# Fitting a minibinder to an acidic face of glyoxalase

A surface rich in carboxylates is an awkward place to bind. Its charged groups are comfortable in water, and a binder that covers them has to replace the interactions it takes away. The glyoxalase site studied here posed that problem, with glutamates and aspartates scattered around a short strand and its neighboring loops.

The target sequence: MSYTPKCLGHVNIFVRNAARSREWYEDVLGLHTYDLRPDAAFMSADIEQSHEIALVQVGDDAPGPERGRVGLNHMAWYMETLEDLKEFYLRIKEKNIPIVRVGDHGISMGVYIQDPDGNGIEVFYELPRSEWPRQEKLFTNLGNGEGRFPGPWDEELKKQAAAAAAH

The starting binder, a helical protein of 75 residues: DEERKRRVAALMRQNVANASSAQAAINVLRRGIRKYGGDSPLDRAFRQMFAALEERFENDPDALDEVRRAWRRSR

Folding the sequences together gives this model.
């Protein structure tokens, strides 16, 4: 018996239009819809969860999140493999969805985007537990934001560096 | 274990039915097959979901073709 929660069960966010955002989350994050209501959607990536996220409609005129206000900065979604993260990155580029940043945290690498209403989203891959360093700090390069893993965003940086070197 | 399989099948059916498009429904079904494929009771449920998608999109030739192509690749 324990007082400690097992894990984070879900997050609940406000969106301007639940039906529109549900389609976006289906399309961009590949989430499925457990339950859809006129002003809310309950979605998940995990088939065995009822929902990992709820989208609650507050209207098209509702102001979005603003940097500097106290609240939820972002939510983070695991990718099963590095290859899945690379595929996600390529999909985001193809859809012309702005990338806020790419962060390398040592044991994980994340791609940061926003949903249609400005809610922050990280999609990331974390090294298997067996590949974690045996010592000291697990998170490195905090605040650097530079990529450490080979991937689509690394190839983007290489192209930019090559173009700069050419003048 | 059998209860878990019935639960997974029920959730999968609901998630596939709630998808807003053929592409979204296909994604749900493919993810289920990726995670649970090769289990005889669940494979039967996946075939039933595929058949339901064929019926749902029977009057949309592009969607129907998309559903059928995805099924062939996921088997």
């Amino acid at each position: 018996m324990s007082y400690t929660p097992k894990c984070l069960g879900h997050v609940n966010i406000f969106v301007r239009n639940a039906a529109r955002s549900r389609e976006w989350y289906e399309d961009v994050l590949g989430l499925h819809t457990y339950d859809l209501r006129p002003d809310a959607a309950f979605m998940s990536a995990d088939i065995e969860q009822s929902h990992e996220i709820a989208l609650v409609q507050v209207g098209d005129d509702a102001p979005g999140p603003e940097r500097g206000r106290v609240g939820l900065n972002h939510m983070a979604w695991y990718m099963e493999t590095l290859e899945d993260l690379k595929e996600f990155y390529l999909r985001i580029k193809e859809k012309n969805i702005p990338i806020v940043r790419v962060g390398d945290h040592g044991i994980s690498m994340g791609v940061y985007i926003q949903d249609p209403d400005g809610n922050g989203i990280e999609v990331f891959y974390e090294l298997p537990r067996s590949e974690w360093p045996r010592q000291e700090k697990l998170f490195t390069n905090l605040g650097n934001g530079e990529g450490r893993f080979p991937g689509p965003w690394d190839e983007e940086l290489k192209k930019q560096a090559a173009a700069a070197a050419a003048h | 274990d059998e209860e878990r399989k019935r639960r997974v099948a029920a959730l999968m059916r609901q998630n596939v039915a709630n998808a807003s498009s053929a592409q979204a429904a296909i994604n749900v079904l493919r993810r289920g097959i990726r995670k649970y494929g090769g289990d005889s009771p669940l494979d039967r449920a996946f075939r039933q979901m595929f058949a339901a998608l064929e019926e749902r999109f029977e009057n949309d030739p592009d969607a129907l073709d998309e559903v059928r192509r995805a099924w062939r690749r996921s088997r």

Every structure and binding change described here came from computation, not from experiment. A script chose the swaps, and each variant was compared with the parent, meaning the best design up to that point. Swapped residues always belong to the binder, and the residues they touch belong to the target.

## Around the target's Glu48

The first variant combined Arg4 to Tyr, in helix 1, with Arg34 to Lys, in helix 2. The arginines had formed salt bridges with Glu48 and Asp84, respectively. The model suggested that this binder may well hold the target just as before, and the parent stayed. Tyr4 hydrogen-bonded to Glu48 and lay against it, perhaps making up for the lost charge pair. Lys34 found no lasting partner, and binder Val8 lost touch with Glu48.

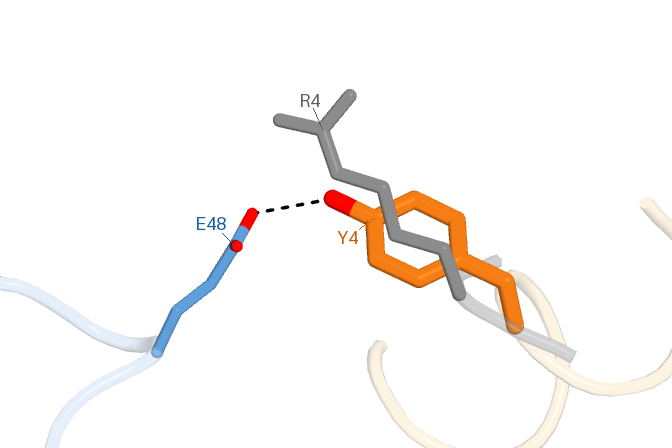
Arg4 to Tyr beside the target's Glu48, with the old side chain in gray, the new one in orange and target residues in blue. Here and below, any dashes link polar atoms that lie close in one sampled model; the text goes by what most predictions agree on, which may be fewer bonds.

Next came Arg4 to Gln with Tyr36 to Glu. Arg4 had paired with Glu48, while Tyr36, in helix 2, had rested against Ile47 and Glu48 and hydrogen-bonded to the latter. The swaps were expected to weaken binding sharply, and the model could not place the binder reliably. Removing a positive charge and adding a negative one beside Glu48 plausibly caused repulsion.

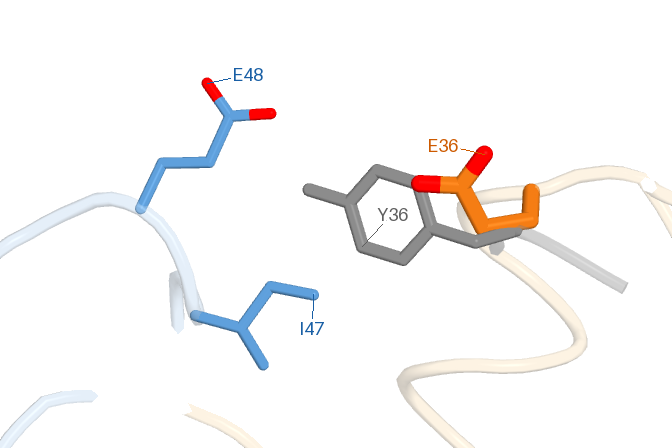
Tyr36 to Glu, shown with the target's Ile47 and Glu48.

## Helix 1, from His32 to the Ile47 loop

Asn15 to Ala was paired with Trp71 to His. Asn15 had leaned on His32 and hydrogen-bonded to it, whereas Trp71, in helix 4, had no regular contact. This variant was predicted to bind better and became the parent. Ala15 still touched His32, and His71 stayed off the interface. Binder Leu11 gained contact with Ile47, while binder Val28 left His32. A smaller, helix-friendly residue may have seated helix 1 better, though neither swap was tested alone.

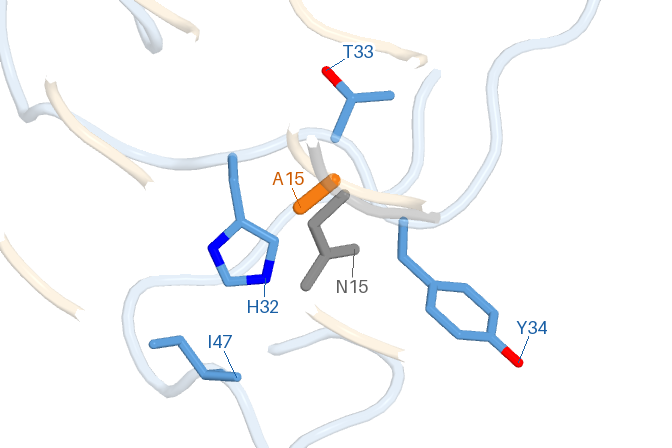
Asn15 to Ala among the target's His32, Thr33, Tyr34 and Ile47.

Arg7 to Phe and Val8 to Ser changed neighbors in helix 1. Arg7 had grazed Glu48, and Val8 had sat against it. In the prediction, this binder may well grip far less avidly. Phe7 made no lasting contact, Ser8 only brushed Glu48, and binder Leu11 lost Ile47. Binder Lys35 reached Ile47 and formed a salt bridge with Glu48, but that apparently could not offset the looser fit of helix 1.

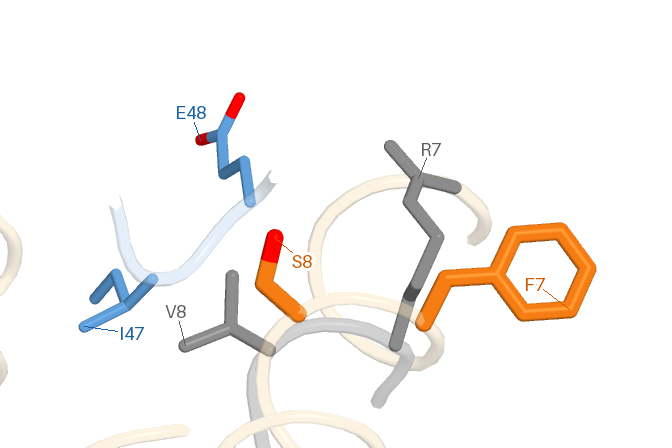
Val8 to Ser and Arg7 to Phe near the target's Ile47 and Glu48.

Leu11 to Phe came with Arg34 to Lys, replacing residues that had touched Ile47 and bridged to Asp84, respectively. The pair was expected to weaken binding. Phe11 lay against Tyr34 instead of Ile47, and Lys34 again had no partner. Since the lysine had been tolerated in the first variant, suspicion fell on the ring, which may have suited the space beside Ile47 poorly.

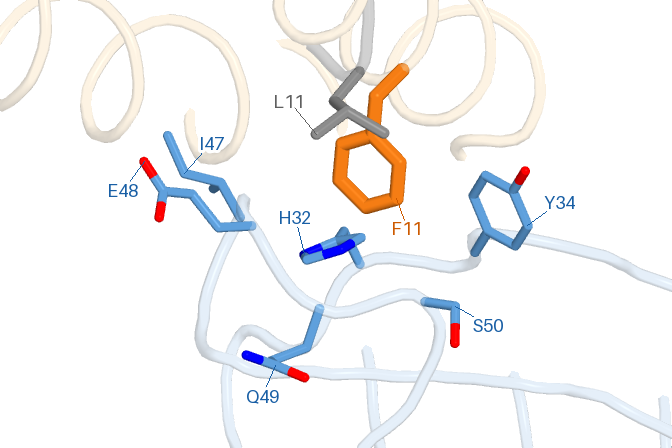
Leu11 to Phe, with target residues including Tyr34, Ile47 and Glu48.

## The strand edge and the binder's first loop

Asn18 to Gln was joined by Gly32 to Leu. Asn18, at the end of helix 1, had touched Thr33 and hydrogen-bonded to the backbone of Thr33 and Tyr34, while its own backbone bonded to Arg22. Gly32, in helix 2, had skimmed Ile47. The variant was predicted to bind worse. Gln18 kept the Arg22 bond and Thr33 contact but lost the bonds to the strand, perhaps leaving its amide unsatisfied. Leu32 reached Ile47 while binder Met12 lost it, suggesting crowding.

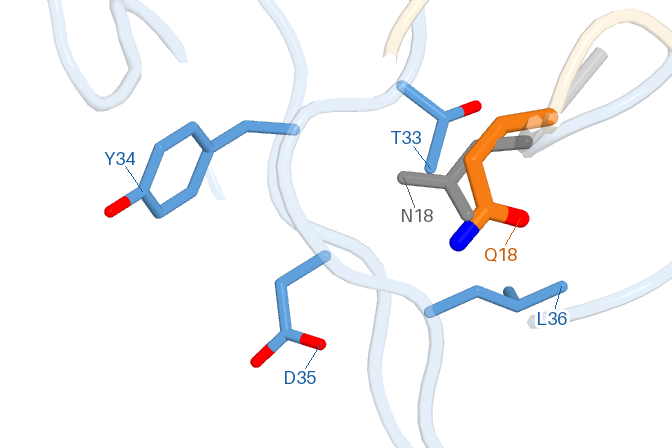
Asn18 to Gln alongside the target's Thr33, Tyr34 and Asp35.

Gln14 to Met and Ala19 to Met followed. Gln14, in helix 1, had hydrogen-bonded to the backbone of Tyr34, and Ala19, in the loop, had lightly touched Arg22 and Glu26. With both methionines, the modelled binder may well hold on less avidly. Met14, unable to donate that hydrogen bond, lost contact. Met19 settled against Glu26 and His32, but binder Asn18 stopped resting against Thr33 and binder Asn27 lost its bond to the Gly30 backbone. The added bulk may have displaced these neighbors.

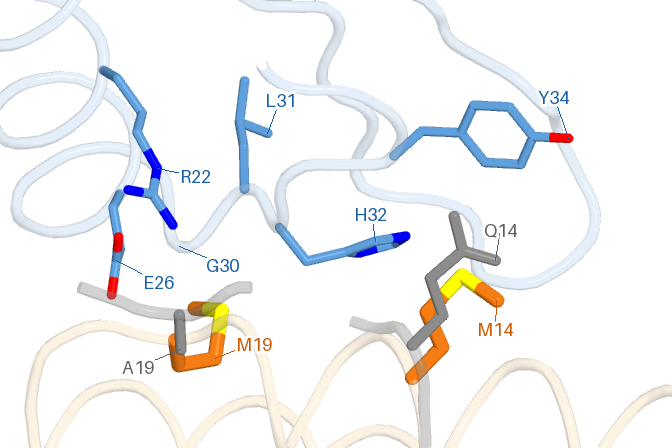
Ala19 to Met and Gln14 to Met, with target residues including Arg22, Glu26, His32 and Tyr34.

Ala15 to Ile and Ala19 to Asn enlarged the alanine against His32 and the one near Arg22 and Glu26. They were expected to weaken binding greatly, and no trustworthy bound arrangement emerged. Crowding was one possible cause, but there were no contacts to confirm it.

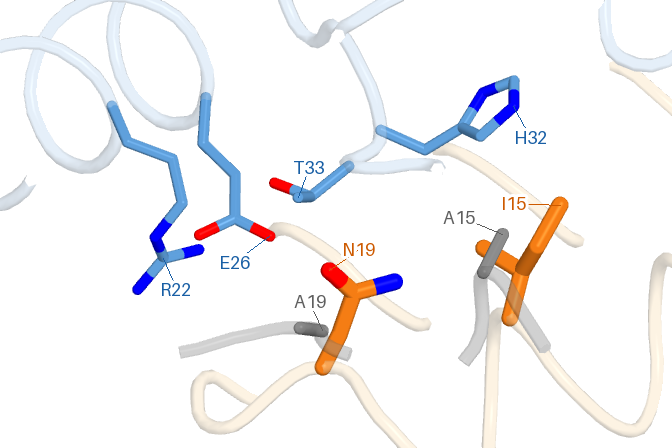
Ala15 to Ile and Ala19 to Asn near the target's Arg22, Glu26, His32 and Thr33.

Ala19 to Asp was combined with Tyr36 to Asn. The alanine had grazed Arg22 and Glu26, and the tyrosine had hydrogen-bonded to Glu48. This variant was predicted to bind far worse, again without a dependable placement. Asp19 may have been repelled by Glu26, and Asn36 may have been too short to reach Glu48.

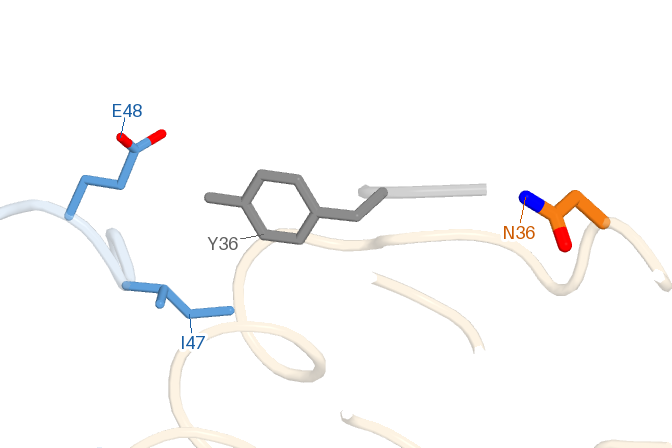
Tyr36 to Asn, laid onto the parent's pose beside the target's Ile47 and Glu48.

Ala15 to Val altered the residue against His32, and Met49 to Ile altered a helix 3 residue with no regular contact. By the model's estimate, this binder may well bind just as before, so the parent was kept. Val15 touched His32 and Ile47, binder Val28 regained His32, and Ile49 stayed clear of the target. Position 15 seemed to have room for a little more bulk, without any evident reward.

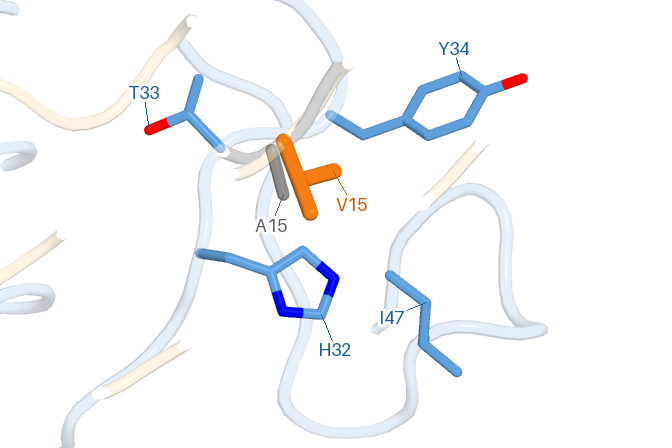
Ala15 to Val among the target's His32, Thr33, Tyr34 and Ile47.

Arg4 to Asn and Ser20 to Tyr changed opposite ends of the interface. Arg4 had paired with Glu48, and Ser20, in the loop, had hydrogen-bonded to Glu26 through both backbone and side chain. The swaps were expected to weaken binding severely. Asn4 lost contact, and binder Leu11 slipped off Ile47. Tyr20 kept the backbone bond to Glu26, but its side chain touched and hydrogen-bonded to Glu23 instead. Loosening both ends probably cost more than this new contact returned.

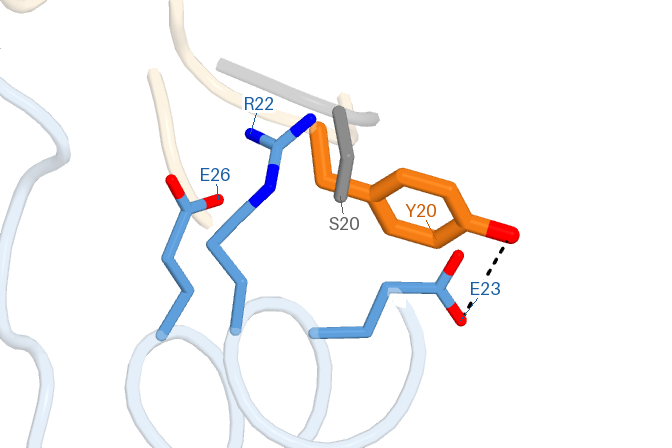
Ser20 to Tyr, shown with the target's Arg22, Glu23 and Glu26.

## Along the target's Tyr34

Gln14 to Arg came with Asn18 to Leu. Both old side chains had hydrogen-bonded to the strand's backbone, Gln14 at Tyr34 and Asn18 at Thr33 and Tyr34. The variant was predicted to bind better and became the new parent. Arg14 kept its hydrogen bond, lay along Tyr34 and added a salt bridge to Asp35. Leu18 gave up the bonds to the strand but nestled against Thr33 and Tyr34, retaining the backbone bond to Arg22. Covering this surface with a nonpolar side chain may have outweighed the lost bonds.

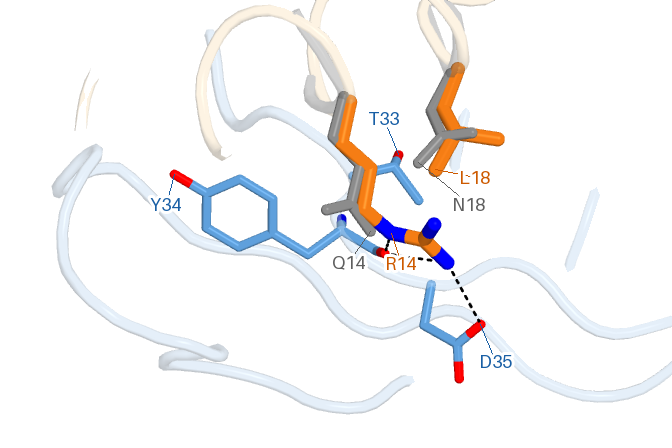
Asn18 to Leu and Gln14 to Arg at the target's Thr33, Tyr34 and Asp35.

Arg14 to Gln then undid the swap facing Tyr34 and Asp35, alongside Arg47 to Val at a helix 3 position with no regular contact. The resulting binder may well be just as avid, according to the model, and the parent stayed. Gln14 kept only the bond to the Tyr34 backbone, and Val47 made no lasting contact. This pointed to Leu18 as the likelier source of the previous gain, provided Val47 was neutral.

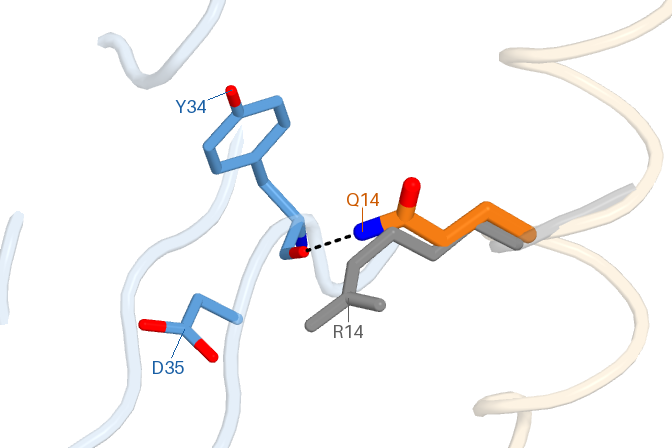
Arg14 to Gln beside the target's Tyr34 and Asp35.

## Where helices 1 and 2 meet the target

Ala15 to Leu and Arg34 to Tyr replaced the residues that met His32 and Asp84, respectively. They were expected to weaken binding. Leu15 touched His32 and the target's Tyr34, while the binder's new tyrosine found no partner. Binder Arg4, Arg7 and Val8 all lost Glu48, although binder Lys35 reached it. The leucine may have levered helix 1 away, but the lost Asp84 salt bridge could also have mattered.

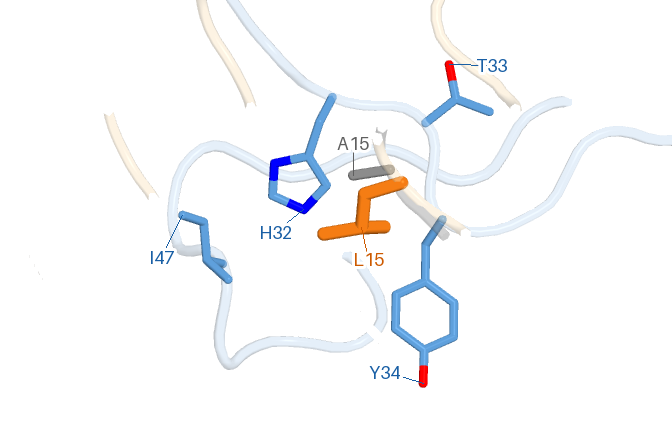
Ala15 to Leu among the target's His32, Thr33, Tyr34 and Ile47.

Leu11 to Ile was paired with Arg31 to Ile. In this parent, Leu11 touched Tyr34, Ile47 and Glu48, while Arg31, in helix 2, lay against Ala45 and hydrogen-bonded to its backbone. The variant was predicted to bind worse. Ile11 kept the same partners, but Ile31 traded Ala45 for Ile47. Binder Arg7 lost its salt bridge with Glu48, and binder Tyr36 no longer rested on that residue. The missing backbone bond was a plausible cause, though isoleucine's different shape at position 11 may have contributed.

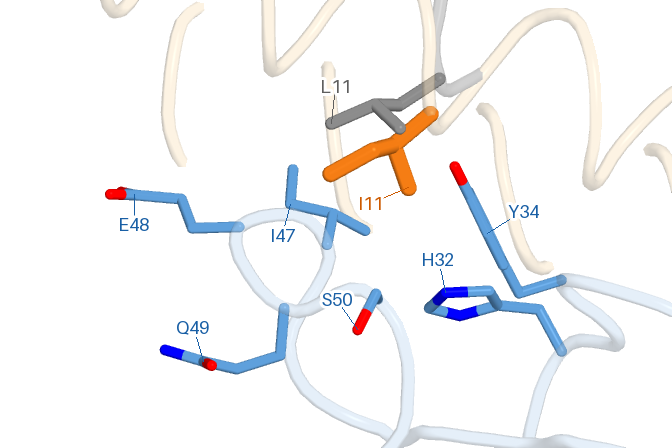
Leu11 to Ile, with target residues including Tyr34, Ile47 and Glu48.

## What this surface asks of a binder

The best design carried Gln14 to Arg, Asn15 to Ala, Asn18 to Leu and Trp71 to His. It was predicted to bind far better than the start, with a confidently modelled interface.

Its sequence: DEERKRRVAALMRRAVALASSAQAAINVLRRGIRKYGGDSPLDRAFRQMFAALEERFENDPDALDEVRRAHRRSR

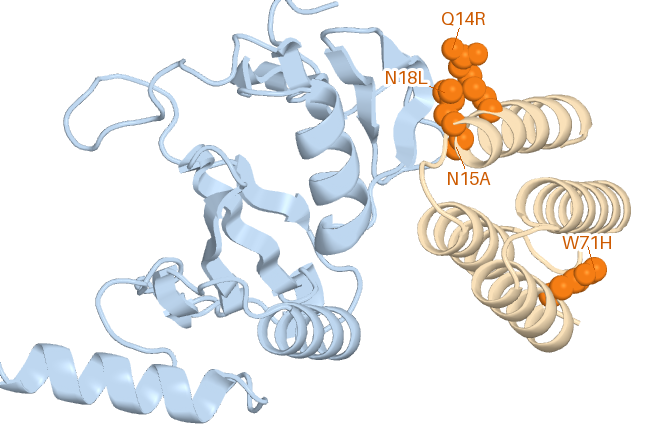
The final complex, with the target in pale blue, the binder in pale orange and side chains that differ from the start as orange spheres.

The predictions favored a nonpolar center with polar partners around it, although paired swaps left individual contributions uncertain. In the center, that meant binder Leu11 and Met12 against the target's Ile47, a small Ala or Val at position 15 against His32, and Leu18 over Thr33 and Tyr34. Position 14 suited Arg or Gln, either of which could donate a hydrogen bond to the strand's backbone.

Around the target's Glu48, the predictions favored binder Arg4, Arg7, Val8 and Tyr36, with Tyr also tolerated at position 4. Binder Ser20 bonded to the target's Glu26, and Arg31 to the Ala45 backbone, while Arg34's salt bridge with Asp84 appeared dispensable in one variant. The changes to avoid, judging by the variants that contained them, were acidic residues near the target's glutamates, short polar replacements at binder positions 4, 8 and 36, and extra bulk at 11, 19, 20 and 32, or anything larger than Val at 15.